Reshaping a minibinder for a bacterial DNA repair enzyme

The target is methylated-DNA--protein-cysteine methyltransferase from a Planctomycetota bacterium, and the design is a 64-residue minibinder.

Target sequence, possibly a single domain: MHNRLAVAYLDSPLGELGLAAGEHGLIAVSLGKPMDNILPGLLNGRHDRGRGKSHPWEVLEQACGQIVEYLLSAREKFDVPLDLSIGTEFQRAVWRRLRRIKFGQTTTYRELADAAGKPGASRAVGNAVGANPLPIIIPCHRVLAAGDKLGGFSGGLGRKRKLLKIEGARWSK

Starting binder: MRRRRKRDRDLTPFLREMLRRAAEEGDLSEEGEEILEEMMELLEESDGSDPALRARVDDDEDED

Backbone model:
Amino acid sequence: MHNRLAVAYLDSPLGELGLAAGEHGLIAVSLGKPMDNILPGLLNGRHDRGRGKSHPWEVLEQACGQIVEYLLSAREKFDVPLDLSIGTEFQRAVWRRLRRIKFGQTTTYRELADAAGKPGASRAVGNAVGANPLPIIIPCHRVLAAGDKLGGFSGGLGRKRKLLKIEGARWSK
Amino acid sequence: MRRRRKRDRDLTPFLREMLRRAAEEGDLSEEGEEILEEMMELLEESDGSDPALRARVDDDEDED
């Protein structure tokens, strides 16, 4: 009768990173926000009856290792299993499109909205991008505002700049 | 949120080994090496610290 959720923390040049995983994959990354403020909301989503194959701690080790490799510029893609079931259908559609933006590349909110099949919905798409439960892993930092302006980031613009610099990406001031 | 035992799983040994291997390989960019050193220092400062595990309680919650 153990919890369905495992949590670990990593100190990093981006500050403290929190990682939370369940039986179906990584659920959340906290970056600039305490995990305690995030966890209760993360469990309101639907959940399968324990049919996952991965032990949550194995997921955390994989995610932690992959994030470290990314920070060292030794990894560009993440393949740790993700559990996005907390998201609405609209949010998940946006988050899946975010995952297709390659390391070192950027897009705009308008382009992302078009790619997600939601033309003209840039504000709603921006809200979904800001609700991303897995920053770094799902690369919401790669989305820029009009004119390639930096825009927003739930972990703070300083962290957004650092992530973009790790990737060699450019933005307009 | 259920309380947890003090001896919850600790990723520090795993991370230390990863960083050690990266240092031995020496394939990192200058920026990567700076990050490696920073992370190794951070890991040493937290050595012996208890990584908090804030698991939500067990429960058999069915969804249909």

The site spans a target strand around A8 to L10, the loop holding S12 and P13, and a helical face from W57 to L72. All structures and effects here are computed rather than measured, so real binding may differ.

Q: What does D62G do, near the binder's tail end?

A: Predicted affinity is about unchanged. The binder shifts, but neither aspartate nor glycine keeps a lasting contact with the target. The starting design stays.

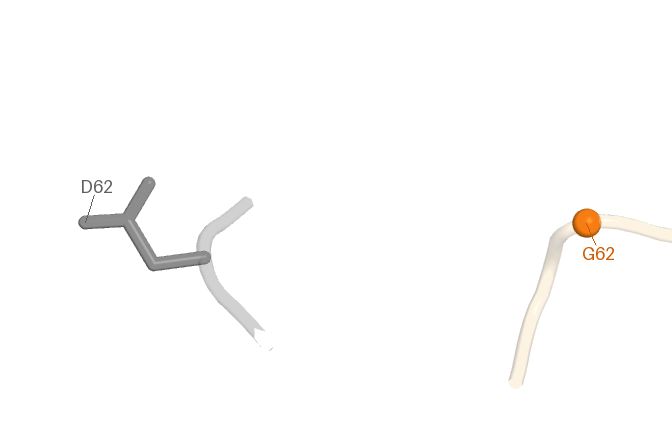
D62G with the old binder overlaid on the new pose, old side chain gray and new residue orange; target residues, blue elsewhere, are too distant to draw. Throughout, dashed lines are the polar contacts of just the one model drawn; the text counts only contacts that most of the models share.

Q: What about L11R, in a binder loop?

A: The calculation disfavors it. Leucine rests against the target's A8, E61 and C64, while the arginine variant has no reliable placement. A long, charged side chain probably suits this spot poorly, even beside a glutamate.

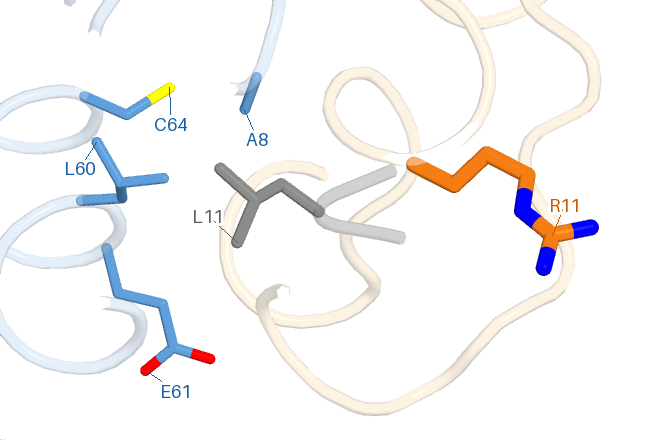
L11R overlaid on the earlier pose, beside target A8, L60, E61 and C64.

Q: And L11G?

A: Predicted affinity falls, and the binder's position is again uncertain. Glycine brings no charge, so losing leucine's nonpolar bulk against target A8 and C64 may be harmful in itself.

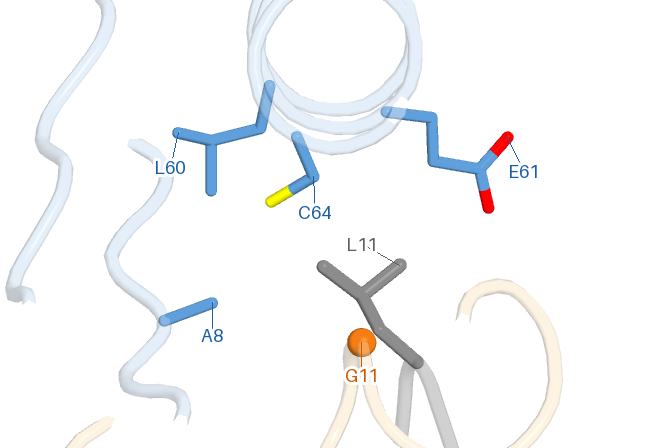
L11G with target A8, L60, E61 and C64.

Q: How do L11P and R54M fare together?

A: The pair is computed to be unfavorable, with no dependable complex. Proline replaces the same leucine and constrains the backbone, while methionine replaces a strand arginine lying against target Y9. Either could contribute, and neither is kept.

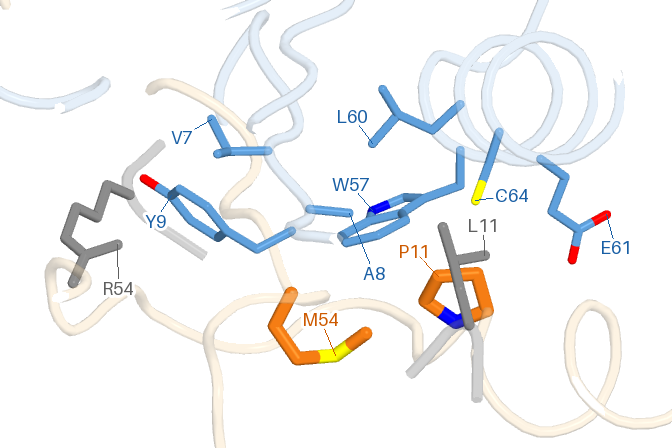
L11P and R54M on the earlier pose, near target A8, Y9, E61 and C64.

Q: What happens with E38V, in the binder's second helix?

A: Expected affinity barely moves, so glutamate stays. The pose shifts, but both side chains lean on target P13, which seems to accept either.

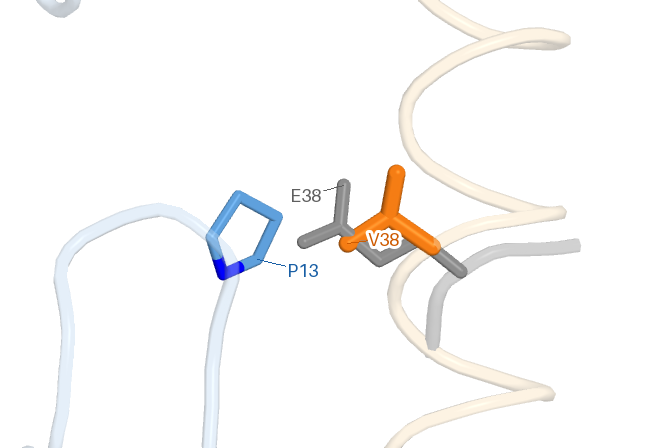
E38V beside target P13.

Q: What comes of combining E31I, L36H, D59E and D60V?

A: Predicted affinity rises sharply, making this the best design so far. In the second helix, E31 has no stable partner, whereas I31 meets target K165 and I166. H36 keeps leucine's contact with target L72. On the second strand, positions 59 and 60 lose their glancing contact with target R4, and V60 brushes target H2.

The binder also shifts. Its I35 reaches target P13 and its A52 forms a backbone hydrogen bond with target D11, although its D50 now sits near that like charge. Binder M18 and M39 let go of target E69 and V68, respectively. New hydrophobic packing at position 31 is a plausible contributor, but no substitution is isolated. All four carry forward.

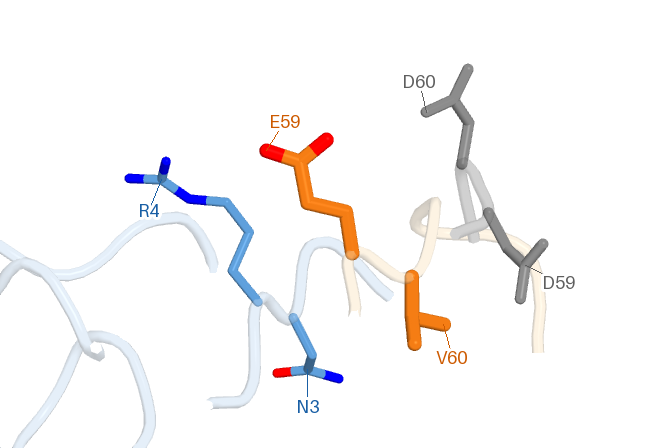
D59E and D60V near target N3 and R4, with the old binder overlaid on the new pose.

Q: What follows from R9I, G32I, R54W and R56M?

A: This variant is expected to be a much weaker binder, and it cannot be placed reliably. Beforehand, binder R9 lies against target W57 and G32 grazes target L72. Binder R54 and R56 pair their backbones with target Y9 and V7 and form salt bridges with target E16 and D36. Losing those charges may matter, as may crowding at position 32.

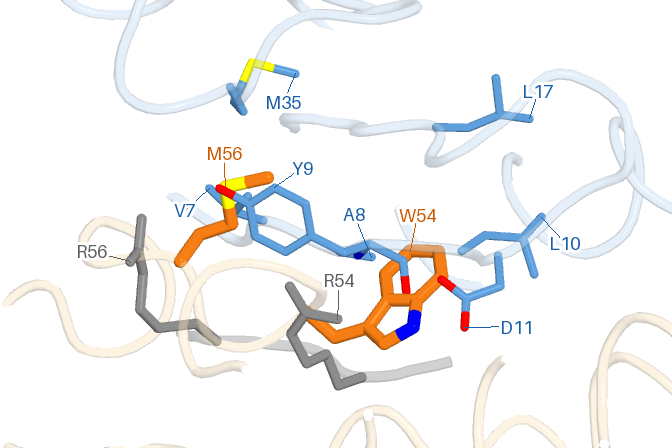
R54W and R56M on the earlier pose, along target V7 to D11.

Q: What does E38W do?

A: Predicted affinity falls steeply. In the best design so far, E38 touches target P13 and forms a salt bridge with K162. Tryptophan contacts S12 and P13 but cannot make that bridge. Binder E34 takes it over as the pose shifts, yet I31 leaves target I166, and I35 and H36 leave target L72. The large ring seems to displace the helix, and new contacts with L72 from binder L19 and I31 apparently do not compensate.

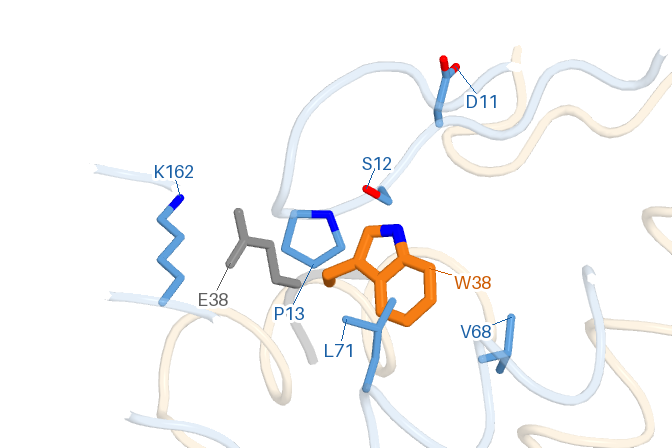
E38W among target S12, P13, L71 and K162.

Q: How about A52M, in the loop before the binder's second strand?

A: It is favored by the calculation and carried forward. The backbone hydrogen bond to target D11 remains, and the longer side chain now rests on that residue too, perhaps steadying the pairing. Binder F14, L15 and M18 also pick up target G65, V68 and E69, respectively, while L15 leaves target L10.

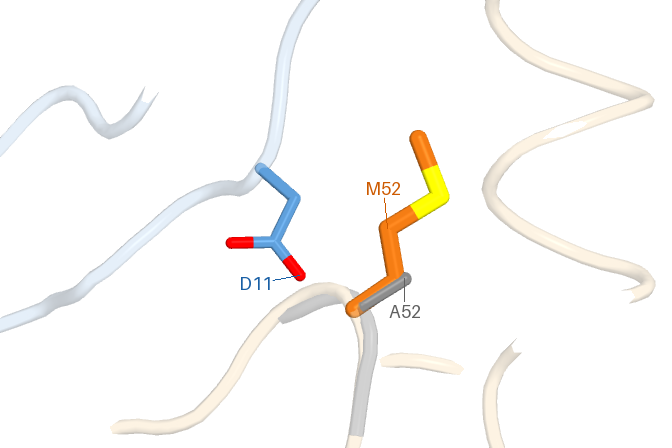
A52M beside target D11.

Q: What is the effect of I35D, in the second helix?

A: It is computed to be highly unfavorable. Isoleucine nestles among target P13, L71, L72 and I166, and with aspartate no convincing pose emerges. Burying a charge in that nonpolar patch is probably costly.

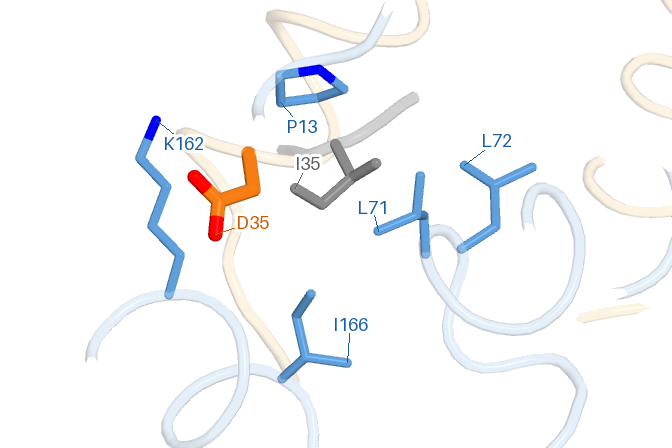
I35D with target P13, L71, L72 and I166.

Q: How does a variant with K6I, M18R, M52A and R56I compare?

A: The calculation strongly disfavors it and leaves its placement unresolved. Binder K6 has no regular partner, but M18 covers target G65, V68 and E69, and R56 hydrogen-bonds to target V7 and Y9. M52A also undoes the previous gain, so several losses may add up.

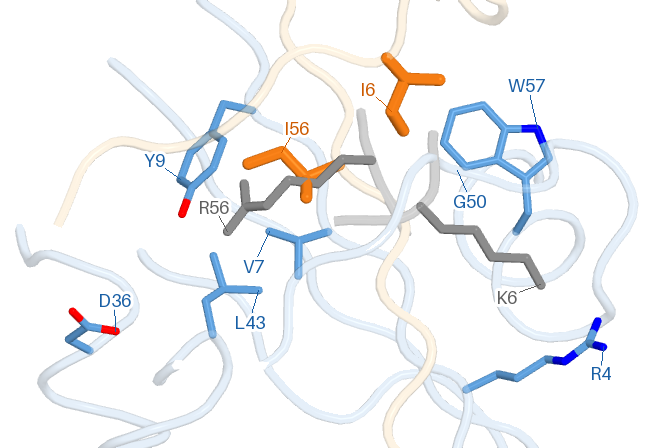
K6I and R56I with target residues including V7, Y9, D36 and W57.

Q: What about F14L, in the binder's first helix?

A: It is computed to be roughly neutral and is not kept. Phenylalanine touches target G65, while leucine makes no lasting contact, and binder V60 picks up target N3. The ring appears dispensable.

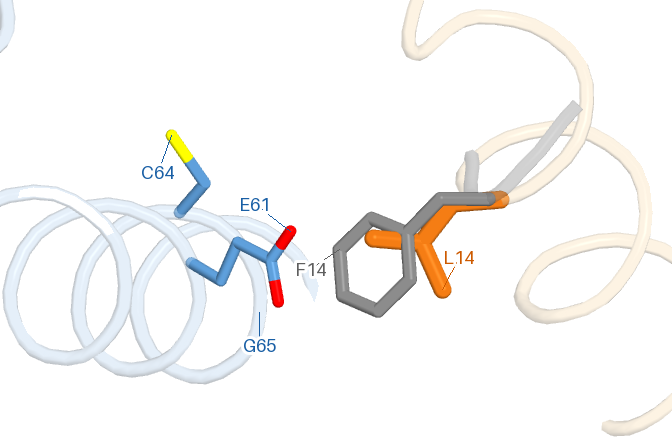
F14L near target E61, C64 and G65.

Q: What do E25R and V57L do together?

A: Predicted affinity rises, and both join the best design so far. On the second strand, valine reaches only target W57, whereas the longer leucine spans A6 and W57. Neighboring binder R56 adds packing against target V7. Position 25, in the first helix, has no persistent contact either way. That points toward V57L, though the charge reversal could also contribute.

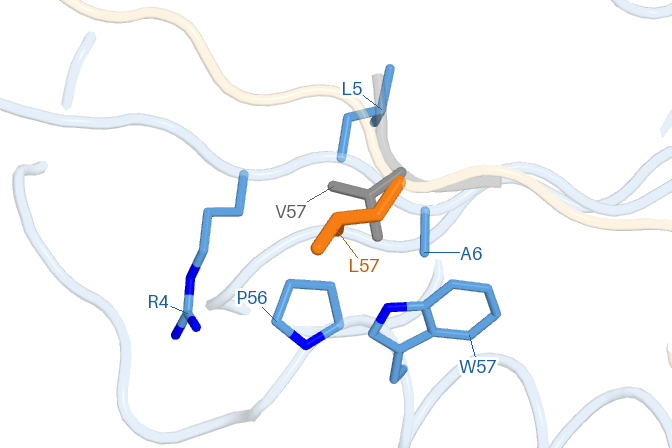
V57L beside target A6, P56 and W57.

Q: And A55M, on the same strand?

A: Predicted affinity holds about level, so alanine stays. Methionine keeps target A8 and W57 and adds L60 and E61. Other contacts appear too, but binder R56 loses its salt bridge with target D36, possibly offsetting the gains.

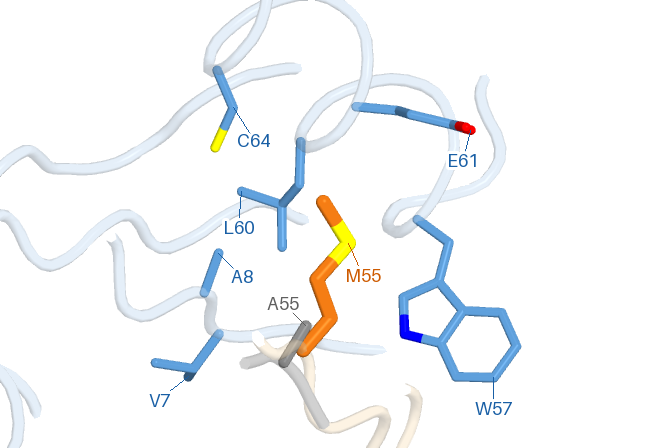
A55M among target A8, W57, L60 and E61.

Q: What results from L15S, I31R, E38G and R54Q?

A: A far weaker binder is expected, with no trustworthy pose. Binder L15 and I31, which lie against target V68 and I166, both turn polar. Glycine cannot keep E38's bridge to target K162, and glutamine replaces the arginine on target Y9. Their separate costs are unknown.

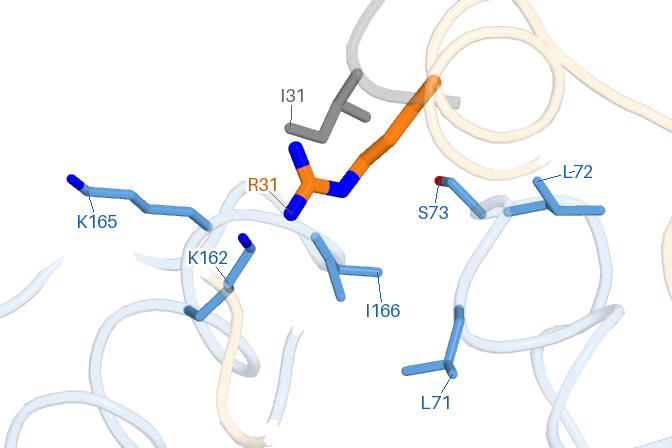
I31R on the earlier pose, near target L72, K162, K165 and I166.

Q: What does the loop substitution D50R do?

A: The calculation shows little preference, and aspartate stays. Arginine removes the like-charge pairing with target D11 but finds no stable partner of its own. That repulsion may be minor, perhaps because water screens it.

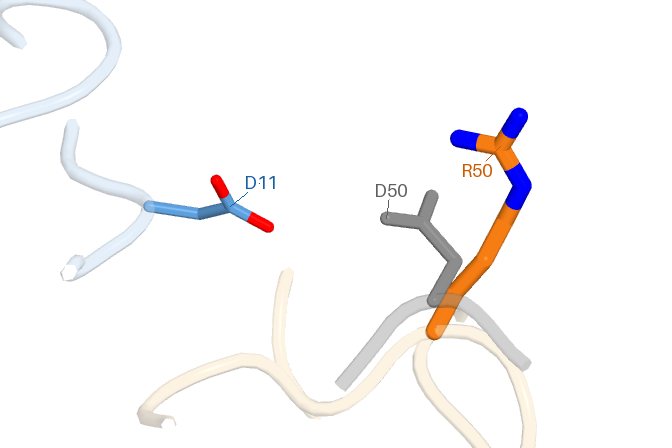
D50R near target D11.

Q: How does M18R fare alone?

A: Predicted affinity falls. Arginine makes a salt bridge with target E69 but gives up methionine's packing across G65, V68 and E69. The charge pair seems a poor trade for that nonpolar coverage, so methionine stays.

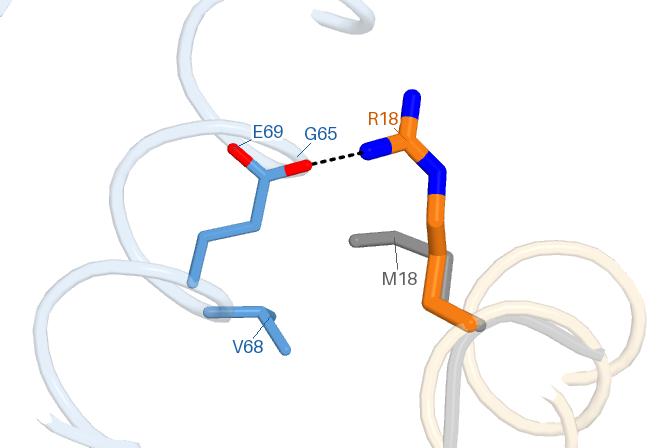
M18R facing target G65, V68 and E69.

Q: What happens with L28W, A55N, D58M and E61Q?

A: The set is computed to be very unfavorable, and its docking is uncertain. Beforehand, binder L28 only skims target L72 and A74, and binder E61 skims target H2. Binder A55 sits against target A8 and W57, and D58 pairs its backbone with target L5. A polar asparagine in that nonpolar spot may disturb the strand, but the contacts cannot single out a cause.

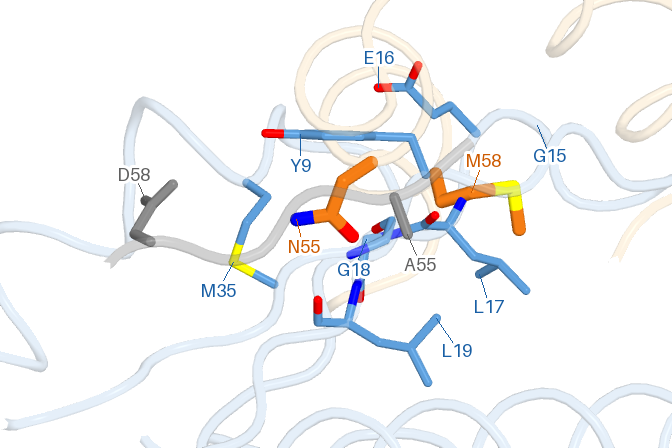
A55N and D58M on the earlier pose, with target residues including A8, Y9 and E16.

The best design overall carries E25R, E31I, L36H, A52M, V57L, D59E and D60V. It is expected to be a much stronger binder than the start, and its interface is predicted with confidence.

Final binder: MRRRRKRDRDLTPFLREMLRRAAERGDLSEIGEEIHEEMMELLEESDGSDPMLRARLDEVEDED

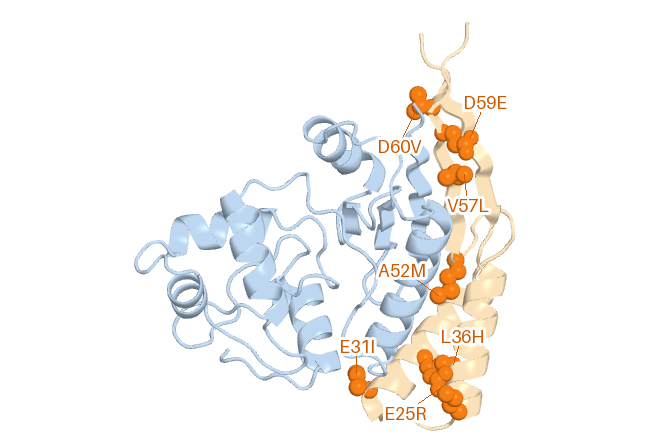
The final complex, with the target pale blue, the binder pale orange and side chains that differ from the start as orange spheres.

The predictions favor a binder that pairs a strand with this target and covers the nonpolar surface beside it. Binder positions 52, 54, 56 and 58 make backbone hydrogen bonds to target D11, Y9, V7 and L5. Methionine is preferred to alanine at 52, alanine or methionine suits 55, and leucine appears to suit 57, against target A6 and W57. The arginines at 54 and 56 look worth keeping, though they are only replaced in combinations.

On the binder's helices, the predictions favor hydrophobic side chains: L15 and M18 over target V68, I31 on target I166, and I35 among target P13, L71 and L72. The evidence is most direct at 18 and 35. Glutamate at 38 supplies a salt bridge to target K162. The changes to avoid are arginine at 18, aspartate at 35, a bulky ring at 38 and, at least in the starting pose, loss of the binder's L11.